User: A tryptophan on a strand marks the site my nanobody faces on a DUF5348 domain-containing protein from Alicyclobacillus.

Target: MRVRKAPMAYDQDLWRWVVEGRDAWYSMRAGEDIEIHLGTTSIRGTIHRDEFWSWYIVVNGVPLGLISGKRYTVTITI

Starting nanobody: QVQLQESGGGLVQAGGSLRLSCAASGSDLSNNAMGWYRQAPGKQREFVAISLTSRTRYAGSVKGRFTISRDNAKNTVYLQMNSLEPEDTAVYYCNVVTPEDDYWGQGTQVTVSA

Backbone model:
């Protein structure tokens, strides 16, 4: 199932990023594919968690941190 | 170390009901999210329901039919499944979320016949 342009936010009860679409609720796991929408463009990569439980994405081999208080618009396949 | 044991699965006709139980041992989990996932043959494991500390969430396909509840004194989470459909046929897994990792049970088979 593909969840398109859905909000993703960090959930303190789960220590994980959660994508919540209209009829979908999904807690992301490390290693999963993610597309992050940035206005008219998007970036595609994989989501990860380091040994200190900080979450980041990897885009073309480059790690980019996720800001814990920020809401992202994402597309995922579950 | 957390151990999870599911029970309550079985064979039921469409329109029927089942109640799944998941007993946790090895740690006090009253402040941890506990939930249910399922996996049908040839499909990936999918979210069903989760009991967070103060709220619950359901997959859209089960809203209004399934109810998650928990008994923290027994370290147990329940899934009441009503109005079962053949599409609900799957192995149902209990899950506990901790900061470090997830813990999973071995699963219980639910089969819904037409």
């Amino acid at each position: 199932m593909r969840v398109r342009k859905a909000p993703m936010a960090y959930d303190q009860d789960l220590w994980r990023w959660v994508v919540e679409g209209r009829d979908a609720w999904y807690s992301m796991r490390a290693g999963e594919d993610i597309e992050i929408h940035l206005g008219t463009t998007s970036i595609r990569g994989t989501i990860h968690r380091d040994e200190f439980w900080s979450w980041y994405i990897v885009v073309n081999g480059v790690p980019l941190g996720l800001i814990s208080g920020k809401r992202y618009t994402v597309t995922i396949t579950i | 170390q957390v151990q999870l044991q599911e029970s309550g699965g079985g064979l039921v006709q469409a329109g029927g009901s089942l109640r799944l139980s998941c007993a946790a041992s090895g740690s006090d989990l009253s402040n941890n999210a506990m939930g249910w996932y399922r996996q049908a043959p040839g499909k990936q494991r999918e979210f069903v329901a989760i009991s967070l500390t103060s709220r619950t969430r359901y997959a859209g396909s089960v809203k209004g039919r399934f109810t998650i509840s928990r008994d923290n004194a027994k370290n147990t989470v329940y899934l009441q499944m009503n109005s079962l459909e053949p599409e609900d046929t799957a192995v149902y897994y209990c899950n506990v979320v901790t900061p470090e990792d997830d813990y999973w049970g071995q699963g219980t088979q639910v089969t819904v016949s037409a």

How do they meet?

Expert: All structures and outcomes here are predicted, with no measurements behind them. Numbering runs sequentially along each chain, not by an antibody scheme.

That tryptophan is target Trp25, which lies against the binder's framework Phe47 and CDR2 residues Ile50 and Arg57. CDR2 also meets the target's acidic Asp11, Asp13 and Glu20, while CDR3 reaches its basic Arg16, Arg29 and Arg49.

User: Label the first trial, P99L, as a gain, a loss or neutral for binding.

Expert: A large predicted loss. In CDR3, Pro99 rests on target Trp15, and its backbone hydrogen-bonds to target Arg49. With leucine, no reliable binding arrangement emerges. Proline's compact ring may fit the tryptophan well, though that is an inference. The starting design stays.

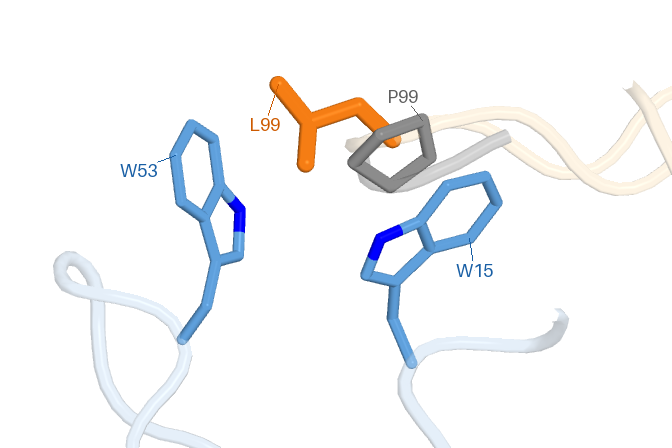
P99L is overlaid on the earlier pose, with the old side chain gray, the new one orange, and target Trp15 and Trp53 blue. These views use one predicted model apiece and draw its polar contacts as dashes; the text follows the consensus of the predictions, so the two can differ.

User: Does T53Q+R57G+P99T cost us anything in binding?

Expert: Yes, predicted binding falls sharply, so the set is dropped. In the starting design, Thr53 hydrogen-bonds to target Asp13, Arg57 pairs with target Glu20 and touches Trp25, and Pro99 meets target Trp15. The variant cannot be placed with confidence. Glycine has no side chain to replace arginine's contacts, but no single mutation can be blamed.

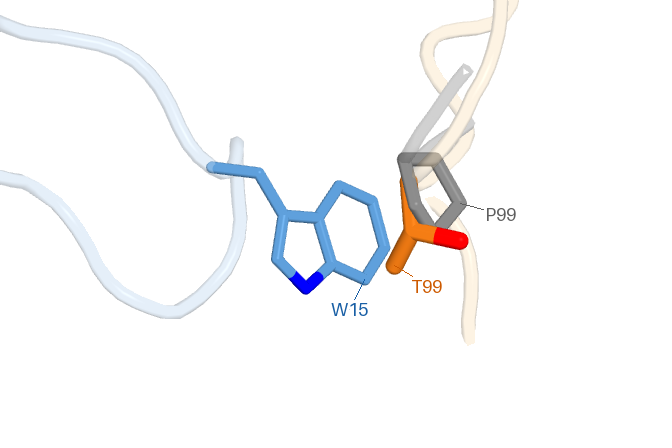
P99T is overlaid on the earlier pose beside target Trp15.

User: Can L52K be regarded as beneficial for engaging the target?

Expert: No, it is predicted to be highly detrimental, and leucine stays. Leu52 in CDR2 sits against target Asp13 and Leu14, whereas the lysine variant finds no dependable pose. Despite the nearby acid, a flexible, charged side chain seems a poor substitute for leucine's nonpolar surface.

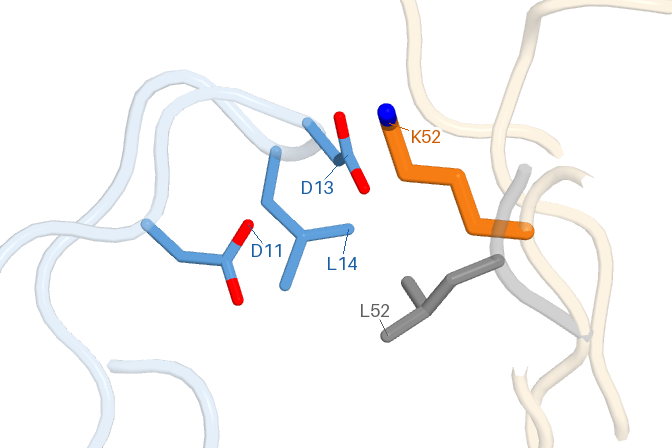
L52K is overlaid on the earlier pose near target Asp11, Asp13 and Leu14.

User: Before I put V97I on the order sheet, does it hurt binding?

Expert: No, it is predicted to help, giving the best design so far. Val97 in CDR3 touches target Leu14 and Arg16; the larger isoleucine also reaches Trp25 and Ser27. The pose shifts, so that binder Ala33 meets target Leu14, binder Tyr37 hydrogen-bonds to the Trp25 backbone, and binder Phe47 reaches target Asp23. Some CDR2 contacts go, including Arg55's salt bridge to target Asp13. The benefit may come from this reseating as a whole.

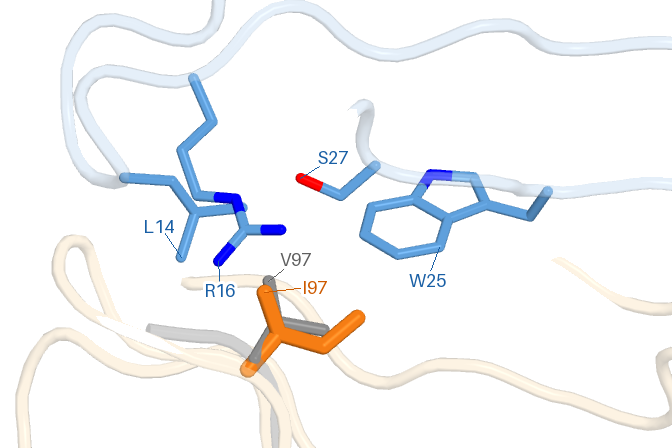
V97I is shown with target Leu14, Arg16, Trp25 and Ser27, with the old binder laid onto the new pose.

User: For binding, is R57F+I97V+T98I an upgrade or a downgrade?

Expert: A predicted upgrade, and it becomes the best design so far, with valine back at 97. Phe57 gives up arginine's salt bridge to target Glu20 and lies against both Glu20 and Trp25. Val97 loses target Ser27 but keeps Trp25, which binder Ala33 now touches too. Ile98 retains threonine's backbone hydrogen bond to target Arg16. An aromatic ring beside the tryptophan is a plausible reason, but its effect is not isolated.

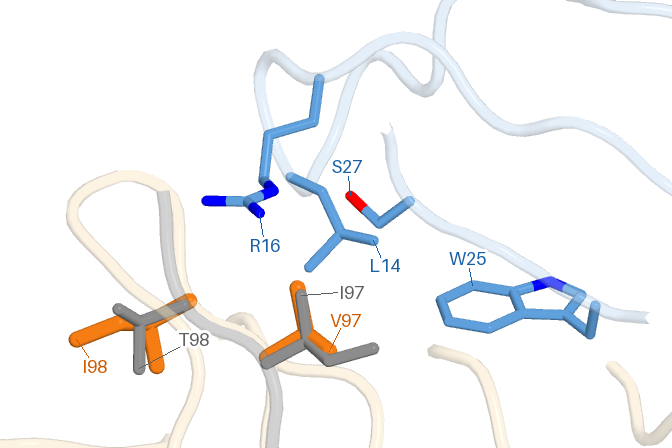
I97V+T98I is shown with target Leu14, Arg16, Trp25 and Ser27.

User: Does P99R make the nanobody less effective at binding?

Expert: Yes, far less effective in the prediction, so proline stays. Pro99 now nestles among target Leu14, Trp15 and Trp53, with its backbone bonded to Arg49. Arginine replaces all this with a backbone hydrogen bond to target Arg16, and binder Val97 loses Leu14 and Arg16. New salt bridges elsewhere apparently cannot make up for the lost packing.

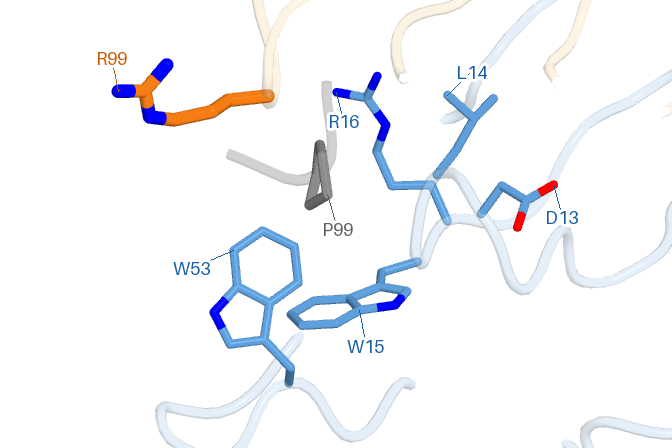
P99R is shown with target Asp13, Leu14, Trp15, Arg16 and Trp53.

User: How would you label I50T: gain, loss or neutral?

Expert: A large loss in predicted binding, so it is discarded. Binder Ile50 presses against target Trp25, and with threonine the complex becomes uncertain. A smaller, more polar side chain probably covers the indole ring less well.

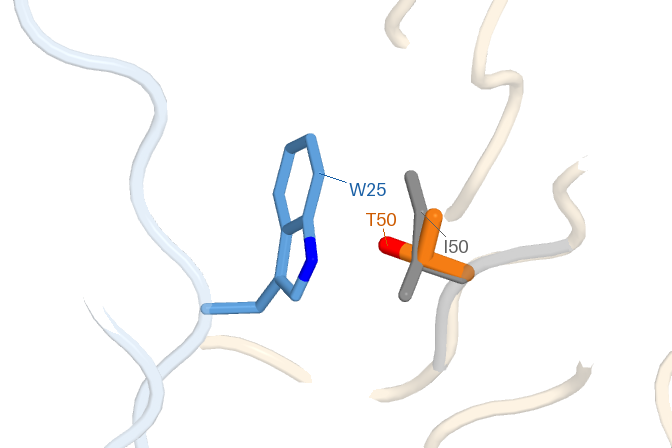
I50T is overlaid on the earlier pose beside target Trp25.

User: Does N32S cost us any binding?

Expert: No, it gains predicted binding and joins the best design so far. Asparagine and serine at this CDR1 position both only graze target Leu14, so their own contacts do not explain it. The effect may be indirect, since binder Asn31 now rests against target Asp13, and binder Gln44 against target Met1.

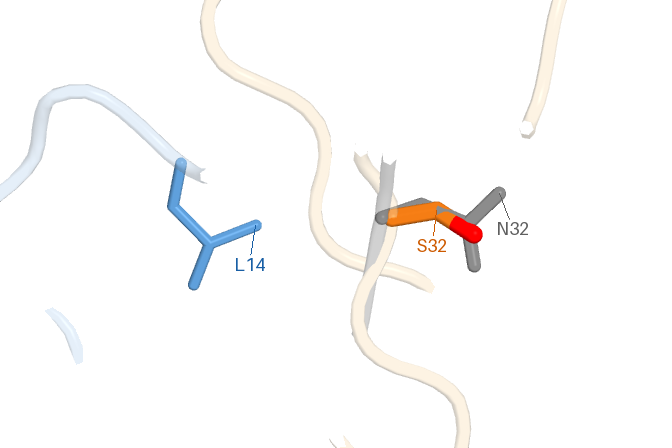
N32S is shown beside target Leu14.

User: Can I50D+R55H+F57L be considered beneficial?

Expert: No, it is computed to be very detrimental and is not kept. Binder Ile50 and Phe57 both contact target Trp25, and Arg55 by now forms a salt bridge with target Glu20. The variant has no trustworthy pose. Placing a charge by the tryptophan, removing an aromatic ring and weakening an ion pair could each contribute.

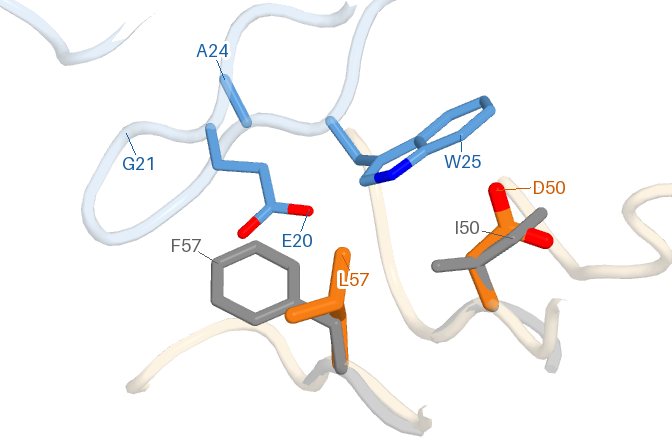
I50D+F57L is overlaid on the earlier pose with target Glu20, Gly21, Ala24 and Trp25.

User: Before I order R55N, tell me: does it hurt binding?

Expert: Yes, predicted binding suffers, and arginine stays. The short, neutral asparagine loses the salt bridge to target Glu20 and makes no lasting contact of its own. Binder Gly60 also loses its backbone bond to target Arg22, and binder Val97 parts from target Leu14. Arginine's reach and charge probably both matter.

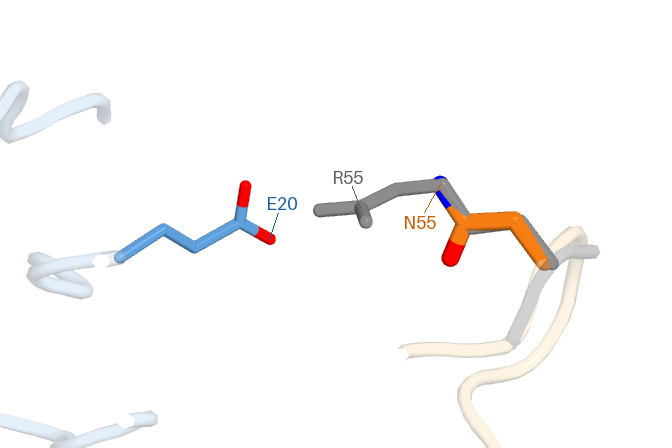
R55N is shown beside target Glu20.

User: Is N31S an upgrade or a downgrade?

Expert: Neither; the prediction is a sideways move. Serine at this CDR1 position leans on target Asp13 as asparagine does, which suggests that either small polar residue serves. Asn31 stays.

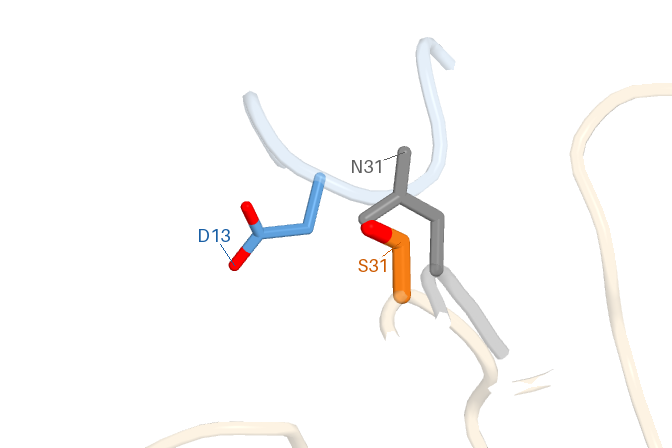
N31S is shown beside target Asp13.

User: Does E100D render the binder less effective?

Expert: No, it is modelled as about equally effective. Either acid at this CDR3 position lies against target Trp53. Neighbouring binder Asp101 loses its salt bridge to target Arg29, apparently at little cost. Glu100 stays.

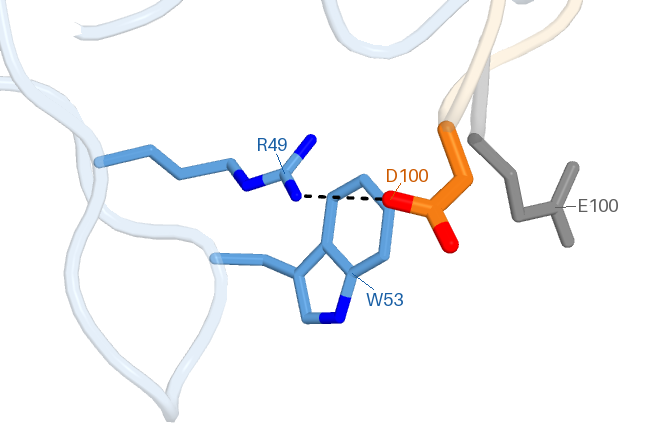
E100D is shown with target Arg49 and Trp53.

User: Label P99R, now made on the design carrying Ser32, as gain, loss or neutral.

Expert: Predicted to be about neutral, and Pro99 stays. This time arginine preserves proline's contacts with target Leu14, Trp15 and Trp53, trading the bond to Arg49 for one to the backbone of target Asp13. That preserved packing may be why it fares differently now. The backgrounds differ only by N32S, and the contacts do not reveal how that would permit it.

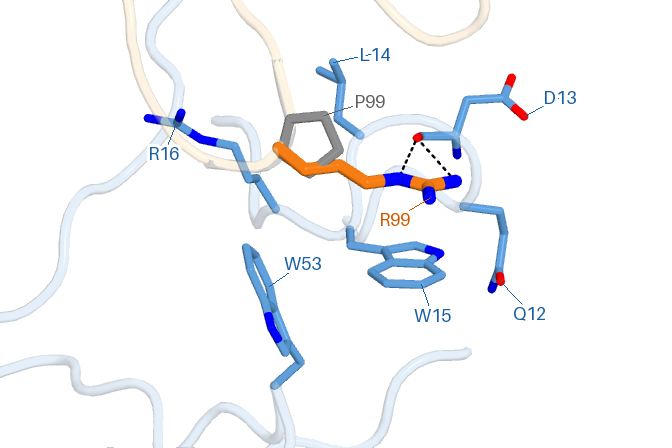
P99R is shown with target Gln12, Asp13, Leu14, Trp15, Arg16 and Trp53.

User: Is there a binding cost to N31D+S32F+P99V?

Expert: Yes, a heavy predicted cost, so none is carried forward. Val99 keeps proline's contacts, and Phe32, like serine, only brushes target Leu14. Asp31 loosens its contact with target Asp13, and binder Gly60 loses its backbone bond to target Arg22. Repulsion between the aspartates or added bulk at 32 could be responsible, but the trial cannot separate the mutations.

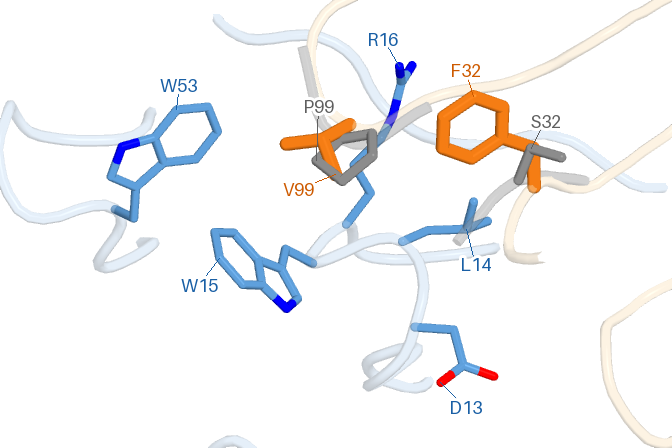
S32F+P99V is shown with target Asp13, Leu14, Trp15, Arg16 and Trp53.

User: Would N31D+I98P+D102Y be beneficial for engaging the target?

Expert: No, it is predicted to be strongly detrimental and is set aside. Proline lacks an amide hydrogen, which may explain why position 98 loses its backbone bond to target Arg16. Binder Asp102 forms salt bridges with target Arg16 and Arg29; tyrosine instead touches target Tyr26 and Arg29 and bonds to the Ser27 backbone. Asp31 again hardly meets target Asp13. Despite new contacts elsewhere, the disruption around Arg16 is a plausible contributor.

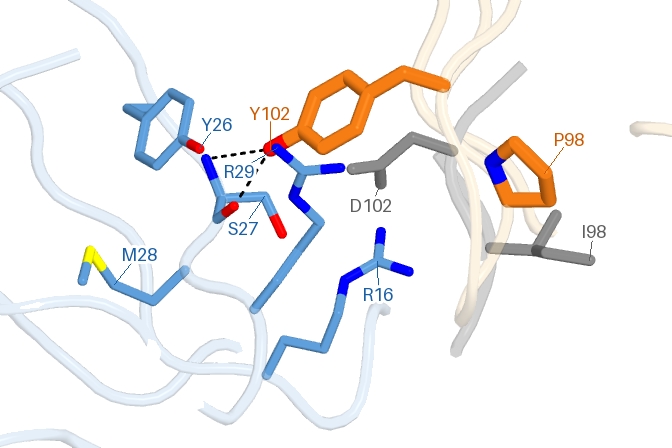
I98P+D102Y is shown with target Arg16, Tyr26, Ser27, Met28 and Arg29.

User: Before S32N+L52F+R55Y goes on the order sheet, does it hurt binding?

Expert: Yes, expected binding suffers badly, and no convincing complex forms. The set undoes the favorable serine near target Leu14, enlarges binder Leu52 where it now meets target Trp25, and removes the charge that pairs with target Glu20. Each may play a part, and none is kept.

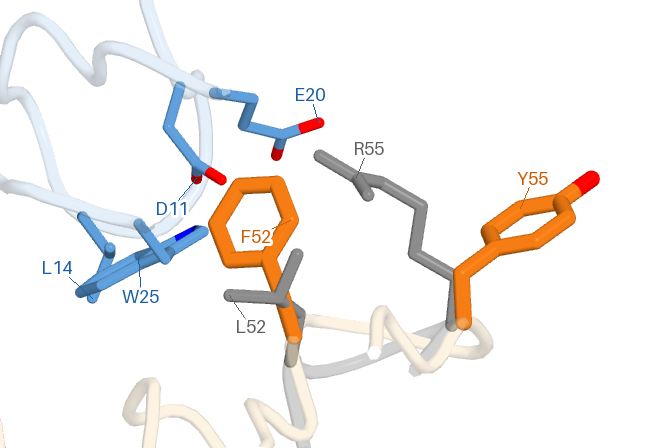
L52F+R55Y is overlaid on the earlier pose with target Asp11, Leu14, Glu20 and Trp25.

User: Which design is best overall?

Expert: The one carrying N32S+R57F+T98I, which has a confidently modelled interface and is predicted to bind far better than the start.

Final design: QVQLQESGGGLVQAGGSLRLSCAASGSDLSNSAMGWYRQAPGKQREFVAISLTSRTFYAGSVKGRFTISRDNAKNTVYLQMNSLEPEDTAVYYCNVVIPEDDYWGQGTQVTVSA

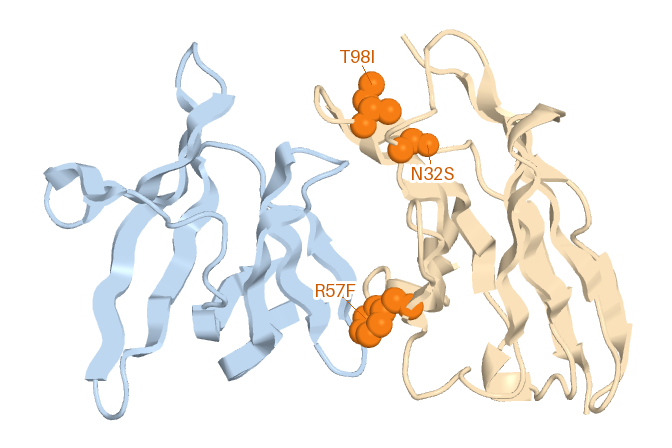
The whole final complex shows the target in pale blue and the binder in pale orange, with the N32S+R57F+T98I side chains as orange spheres.

User: What does this target want from a binder?

Expert: The predictions favor a nonpolar and aromatic surround for target Trp25, built from binder Ala33, Phe47, Ile50, Leu52, Phe57 and Val97, with Tyr37 bonding to its backbone. They also favor packing against target Leu14, Trp15 and Trp53 from binder position 99, where proline is the most dependable choice.

Around that core, they favor matched polar partners: binder Thr53 for target Asp13, Arg55 for target Glu20, Asp102 for target Arg16 and Arg29, and a backbone at 98 free to bond to Arg16. Serine is preferred at binder position 32, while 31 accepts asparagine or serine and 100 either acid.

They argue against threonine at 50, lysine at 52, asparagine at 55 and leucine at 99, and make arginine at 99 dependent on its background. Aspartate at 31 or 50, proline at 98 and tyrosine at 102 also look best avoided, though that evidence comes only from combined mutations.